# Shaping a nanobody interface against a NIPSNAP domain-containing protein

The target is a NIPSNAP domain-containing protein: MITCVVHYKIDPDKLADFERFSRAWIYLVNKHKGQHHGYFLPSEGASDVALALFSFESLAAYEQYRTRFGKDKEFIAADKIRDESGCVIRYERTFMRPLLPNEVDGPPDGWQK

The starting nanobody, numbered sequentially rather than by an antibody scheme, is: QVQLVESGGGLVRPGGSLRLSCAASGSVSRFDKMGWYRQAPGKQRELVARIYDSGVSDYADSVKGRFTISRDNAKNAVYLQMNSLKPEDTAVYYCNARLFDIPDYNYWGQGTQVTVSS

The two are predicted to dock like this:
Amino acid sequence: MITCVVHYKIDPDKLADFERFSRAWIYLVNKHKGQHHGYFLPSEGASDVALALFSFESLAAYEQYRTRFGKDKEFIAADKIRDESGCVIRYERTFMRPLLPNEVDGPPDGWQK
Amino acid sequence: QVQLVESGGGLVRPGGSLRLSCAASGSVSRFDKMGWYRQAPGKQRELVARIYDSGVSDYADSVKGRFTISRDNAKNAVYLQMNSLKPEDTAVYYCNARLFDIPDYNYWGQGTQVTVSS
């Protein structure tokens, strides 16, 4: 399993548009055999950055999901939110090995049982 | 290194036509999405038209029926046929292209001026 970590630079005046885009993208990742872990939006600190995390079984699975962007009507519609509003200034992706909460069964060894 | 080079801008009377061209210089994979944006003085940059490598395209409401976007995947080029031009179409037009790789690359041209005036 591999996690795509997306670092967004956003236009803070377009946060509502970014949330519409993000909600659509969560749905689409989950629909297309991914597992979305959430979008993380500005609260305190910088007003122009956001983070998204989602996972696939492998990089090969991620690449198959990505091939739908220019073909699937729902992906095209979600991508249109971004293009028309200009809410995303830029983004970067890194791929990381996840360690998720459901992989932890209790206190570490040597702590209270 | 990739550069996008626009051409075809100019001065035209209302009702006239122009054809914008944009091509990549350098060695680059076929872009996943290409498009045209425009910015008029005192306004924000706006999407005019976009086209995926699949051929699926979309337009701003203000240009539908008047503008046609097309692309040549072999040349990594995008075109905008602008018909029935209006003074409201006056702007700097920017070519945009995106390559959905790791990392994801988003390229902009320098812009070409389109002026619609009597």

All structures and binding effects described here are computed predictions, not experimental measurements.

## CDR2 and CDR3 against the target's helices

Y52K with F100L is predicted to weaken binding to the target greatly. In the starting binder, Y52 in CDR2 rests against target F69, G70 and I76 and hydrogen-bonds to D79. F100 in CDR3 lies against target R66 and F69, its backbone hydrogen-bonding to R66. The mutant loses both aromatic rings and has no reliable pose, so neither swap can be blamed alone.

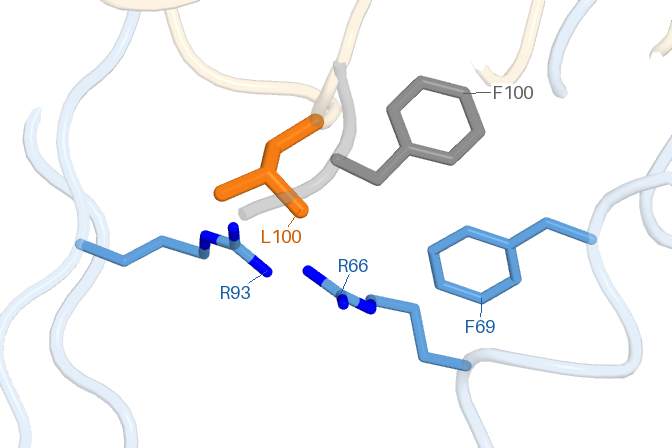
F100L overlaid on the parent's pose near target R66, F69 and R93, with the old side chain gray, the new one orange and target residues blue. These views use one predicted model apiece and draw its polar contacts as dashes; only those that persist from model to model count as bonds in the text.

If the binder undergoes Y52E and D58R, its complex with the target is expected to form far less readily. The mutant cannot be placed with confidence, but repulsion is plausible: the swaps put an acid near target D79 and a base near target K80, which binder D58 normally touches.

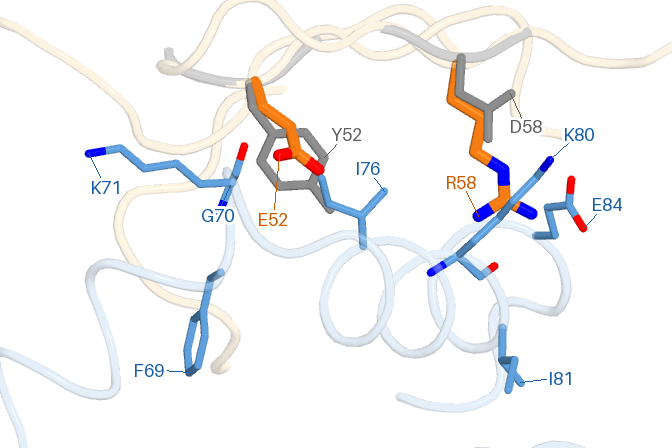
Y52E and D58R overlaid on the parent's pose near target F69, I76 and K80.

Swap in Y52R alone and the nanobody ends up a much weaker predicted binder, with no dependable pose. Arginine could in principle pair with target D79, so the result suggests that a complementary charge cannot replace the ring's packing.

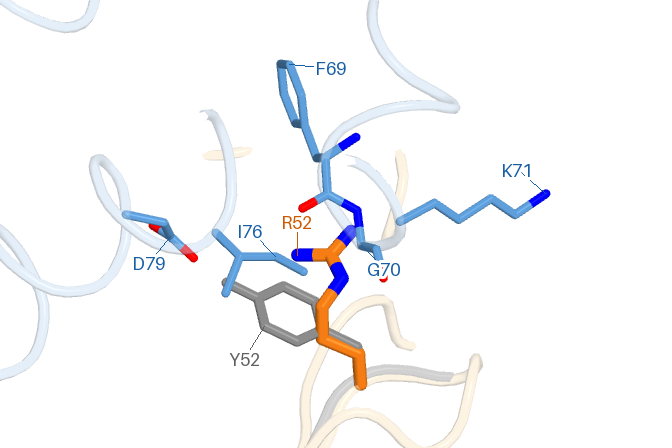
Y52R overlaid on the parent's pose near target F69, I76 and D79.

Next to the parent sequence, still the starting design, the Y52R and R98I mutant is predicted to bind far worse. Binder R98 in CDR3 sits near target R82, another positive charge. Removing that possible repulsion does not restore a credible pose while Y52R is present.

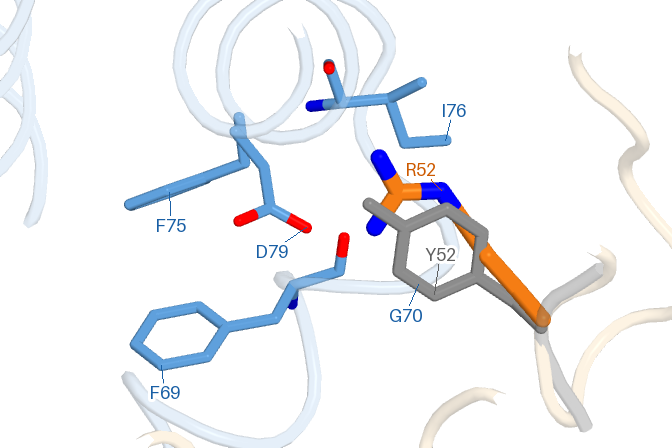
Y52R from the double mutant, overlaid near target F69, F75, I76 and D79.

With D58E and D101E, binding is expected to fall sharply relative to the parent sequence. Binder D58 contacts target K80, and the backbone of binder D101 hydrogen-bonds to target R93. Both swaps keep the charge and add one methylene, so reach may matter at either site, although no clear pose emerges to show which.

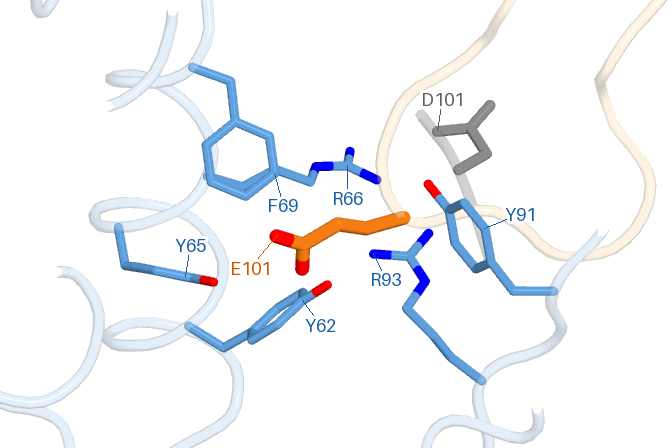
D101E overlaid on the parent's pose near target R66, Y91 and R93.

## The target's strand and the flanking CDR2 contacts

The sequence containing P103I is predicted to bind the target more tightly. In CDR3, P103 only grazes target R93, and I103 only grazes target Y91 and E92, but the neighbors change. Binder I102 and D104 gain backbone-to-backbone hydrogen bonds with target R93 and Y91, respectively, and D104 settles against target R90. In exchange, I102 leaves target F95 and D104 loses its earlier hydrogen bond to Y91.

Proline restricts the backbone, so removing it probably lets CDR3 pair with the target's strand. This mutant becomes the parent sequence.

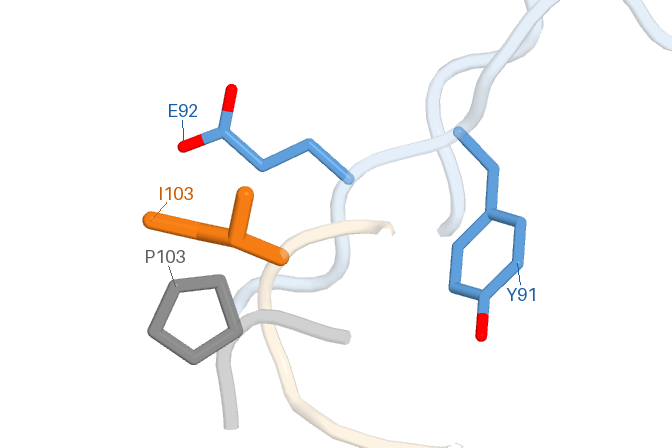
P103I beside target Y91 and E92.

S54V with L99T greatly weakens modelled binding and leaves no trustworthy pose. Binder S54 hydrogen-bonds to the backbone of target G70, while binder L99 just brushes target Y91. Valine lacks serine's hydroxyl, which may explain the loss, but the two swaps are not separated.

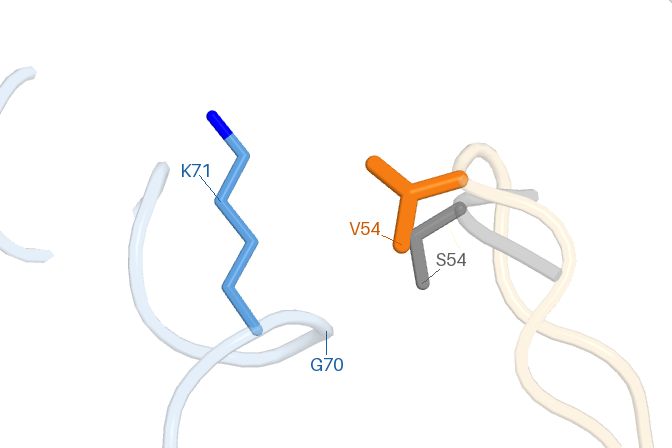
S54V beside target G70 and K71.

If the binder takes on Y52Q and F100Y, the complex is predicted to form much less readily. Glutamine can hydrogen-bond but has no ring to lay over target G70 and I76, and F100Y adds a hydroxyl to the ring touching target F69. With the pose uncertain, either could contribute.

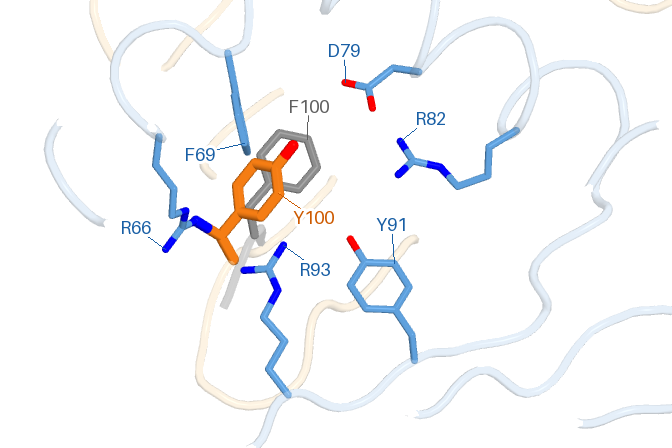
F100Y among target R66, F69, R82 and Y91.

Swap in Y52S and the result is a far weaker binder in the prediction, with no settled pose. Serine keeps a hydroxyl, but is probably too short to reach target D79 or cover target I76.

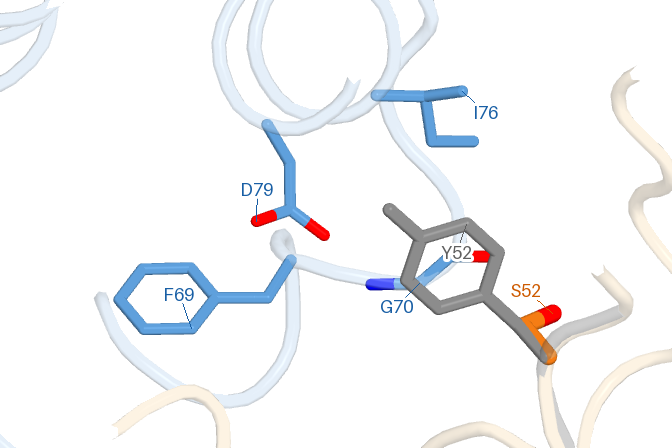
Y52S overlaid on the parent's pose near target G70, I76 and D79.

Compared with the parent sequence, the I102N mutant is predicted to bind better. Both isoleucine and asparagine lie against target R93 and pair with its backbone, so the contacts do not explain the gain. A polar amide may simply suit a charged neighbor better than a hydrocarbon does. I102N joins P103I in the parent sequence.

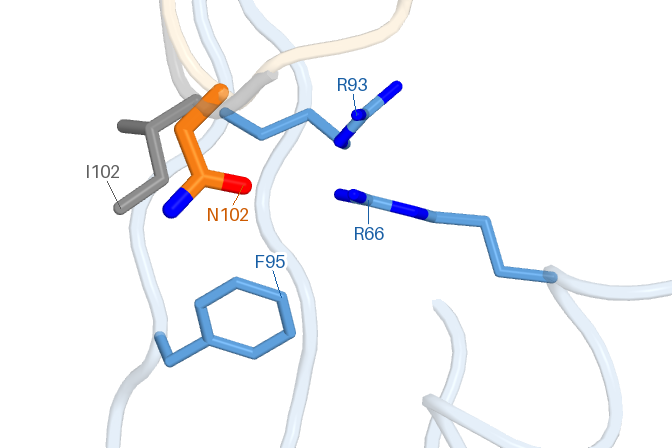
I102N beside target R66, R93 and F95.

With Y52K alone, binding is expected to drop far below that of the parent sequence, and no convincing pose remains. Like arginine, lysine seems unable to replace a flat ring against target G70 and I76, even with target D79 nearby.

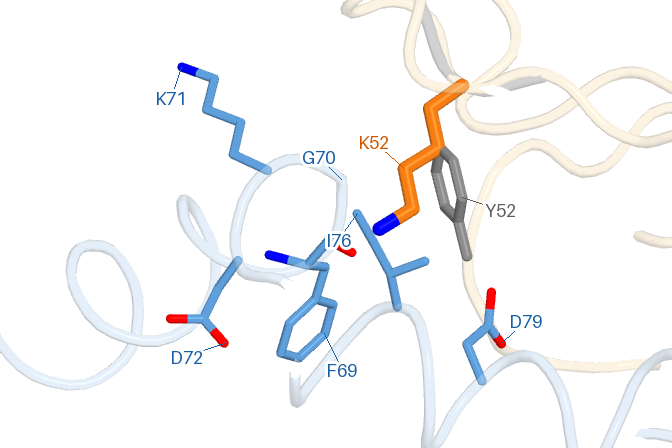
Y52K overlaid on the parent's pose near target G70, K71, I76 and D79.

## Around the target's charged helix

The sequence containing Y59F binds about as tightly as the parent sequence in the model. Either ring at this CDR2 position makes only glancing contact with target K80, so the hydroxyl appears to add little. The swap is not kept.

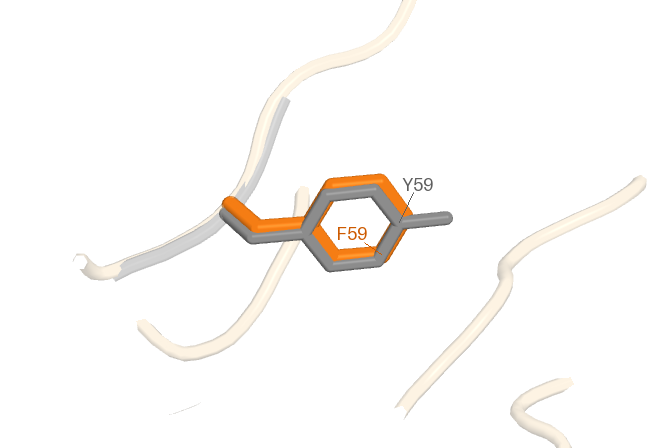
Y59F, with no target residue close enough to be drawn.

D58N is predicted to weaken binding to the target. Binder D58 rests against target K80, whereas N58 loses that contact and merely skims target I76. Because the two side chains are nearly the same size, the likely cause is the loss of a negative charge beside the lysine.

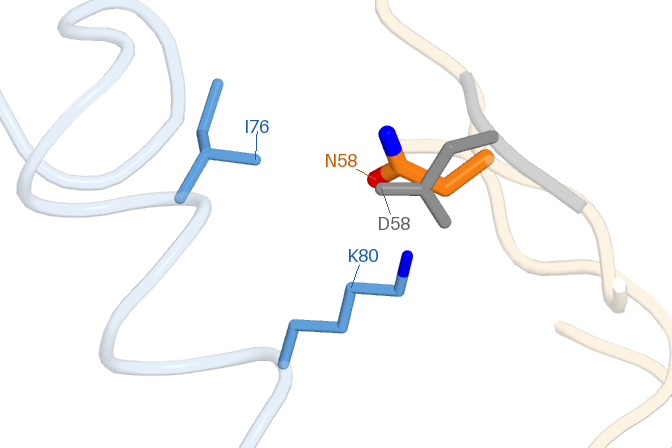
D58N beside target I76 and K80.

If the binder undergoes R98Y and F100Y, its complex is expected to form less readily. In this parent sequence, binder R98 makes a salt bridge with target D83 despite the nearby R82; Y98 hardly reaches either. Binder Y100 hydrogen-bonds to target R82 but gives up the contacts F100 makes with target R66 and F69. Binder D101 and D104 each lose a hydrogen bond to target Y91, and framework L47 leaves target E84, suggesting that the disturbance spreads.

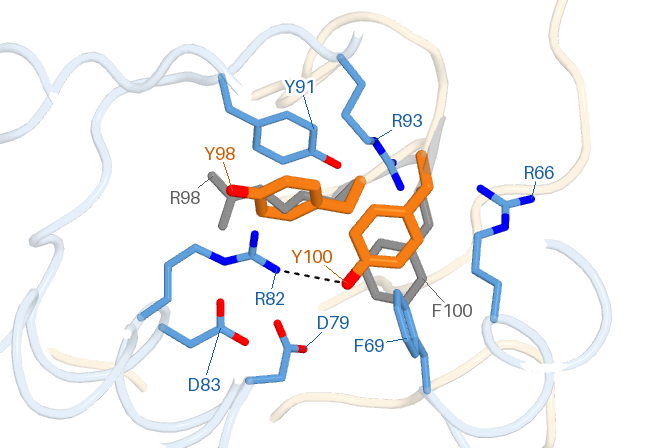
R98Y and F100Y among target R66, F69, R82 and D83.

Put Y52S into the present parent sequence and it again yields a much weaker predicted binder with no reliable pose. Having I102N apparently does not compensate for losing the tyrosine's contacts with target G70, I76 and D79.

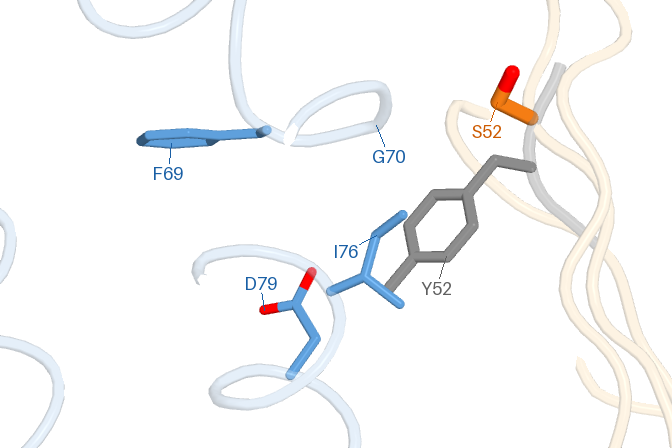
Y52S beside target F69, G70, I76 and D79.

Next to the parent sequence, the R50G mutant is predicted to bind about equally well. R50 in CDR2 forms salt bridges with target D79 and D83, hydrogen-bonds to the backbone of I76 and leans on K80. Glycine keeps none of this, and binder K33 also loses its bridge to target D79.

New contacts may compensate: the backbone of binder Y59 hydrogen-bonds to target K80, and binder F100 meets target R82. A well-connected residue is therefore not always indispensable. The parent sequence keeps R50.

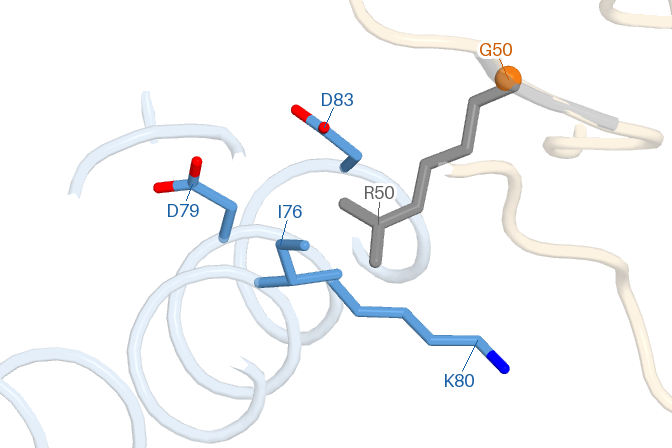
R50G beside target I76, D79, K80 and D83.

With D58W and R98Y, binding is expected to decrease steeply. Binder W58 spreads across target K80, D83 and E84, and binder D53 and S54 gain contacts with target K71. However, Y98 lacks the salt bridge to target D83, and binder R50 loses its links to target I76, D79 and K80. The added packing seems a poor trade for these largely polar contacts.

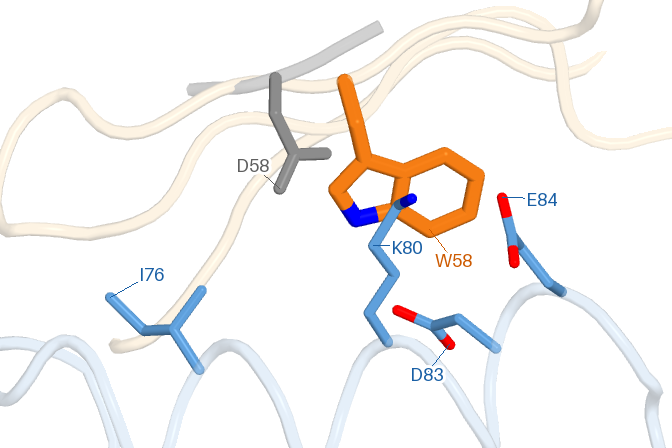
D58W beside target I76, K80, D83 and E84.

## The surfaces around target I76 and Y91

The sequence containing Y52W and V56I is predicted to bind more tightly. Binder W52 gives up the hydrogen bond to target D79 but lies against F69, G70, I76 and D79. Binder I56 keeps valine's contact with target I76 and also reaches K71. In CDR3, F100 gains packing with target Y91 and N102 a hydrogen bond to target R93, while R98 loses its bridge to target D83.

The larger side chains plausibly cover this surface more fully, though neither swap can be credited alone. Both enter the parent sequence.

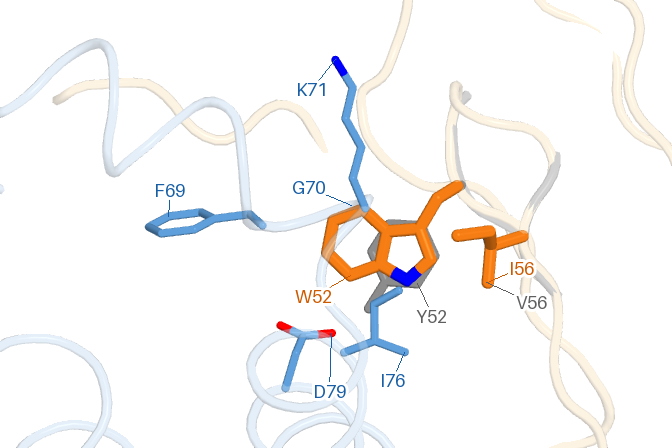
Y52W and V56I against target F69, G70, K71, I76 and D79.

R98Y alone weakens predicted binding. It removes the like-charge pairing with target R82 and adds a hydrogen bond to target Y91, while binder D104 gains polar contacts with target Y91 and R93. Yet binder F100 trades its backbone hydrogen bond to target R66 for packing and leaves Y91, and binder D101 loses its backbone bond to Y91. These shifts in CDR3 may outweigh the gains, and R98 stays.

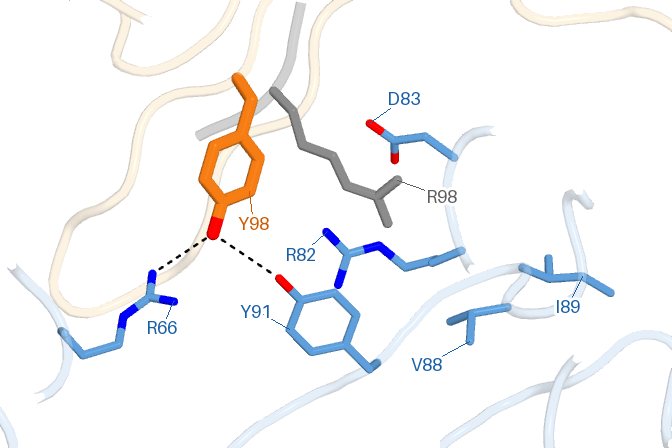
R98Y beside target R82, D83 and Y91.

## The whole interface

The best design carries Y52W, V56I, I102N and P103I, and is predicted to bind far better than the starting nanobody, with a confidently modelled interface: QVQLVESGGGLVRPGGSLRLSCAASGSVSRFDKMGWYRQAPGKQRELVARIWDSGISDYADSVKGRFTISRDNAKNAVYLQMNSLKPEDTAVYYCNARLFDNIDYNYWGQGTQVTVSS

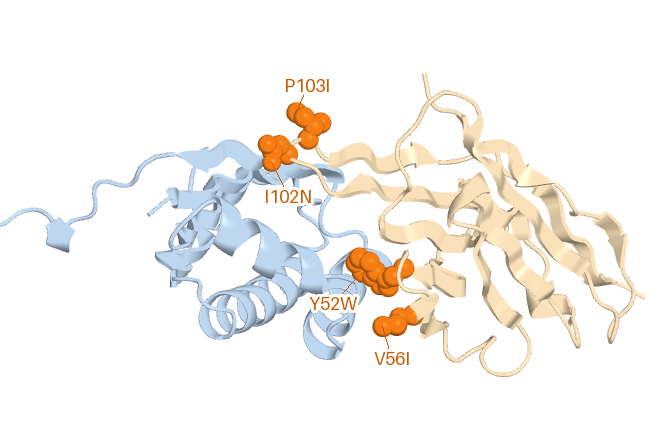
The final complex, with the target pale blue, the binder pale orange and side chains that differ from the start as orange spheres.

The predictions favor a large aromatic residue at binder position 52, covering target F69, G70 and I76, with tryptophan alongside I56 doing best. Nearby, binder S54 supplies a hydroxyl to the backbone of target G70. In CDR3, they favor a backbone that pairs with target Y91 and R93, with isoleucine rather than proline at 103 and a polar asparagine at 102.

Along the charged helix, the predictions favor aspartate at binder position 58, which forms a salt bridge with target K80 in the final model. Binder K33 and R50 pair with target D79 and D83, although R50 can be removed at little predicted cost.

The clearest swaps to avoid are charged or small polar residues at binder position 52, followed by D58N and R98Y. Changes at binder S54, L99, F100 and D101 appear only in double mutants with weaker predicted binding, so keeping those residues is prudent, though their individual importance is unresolved.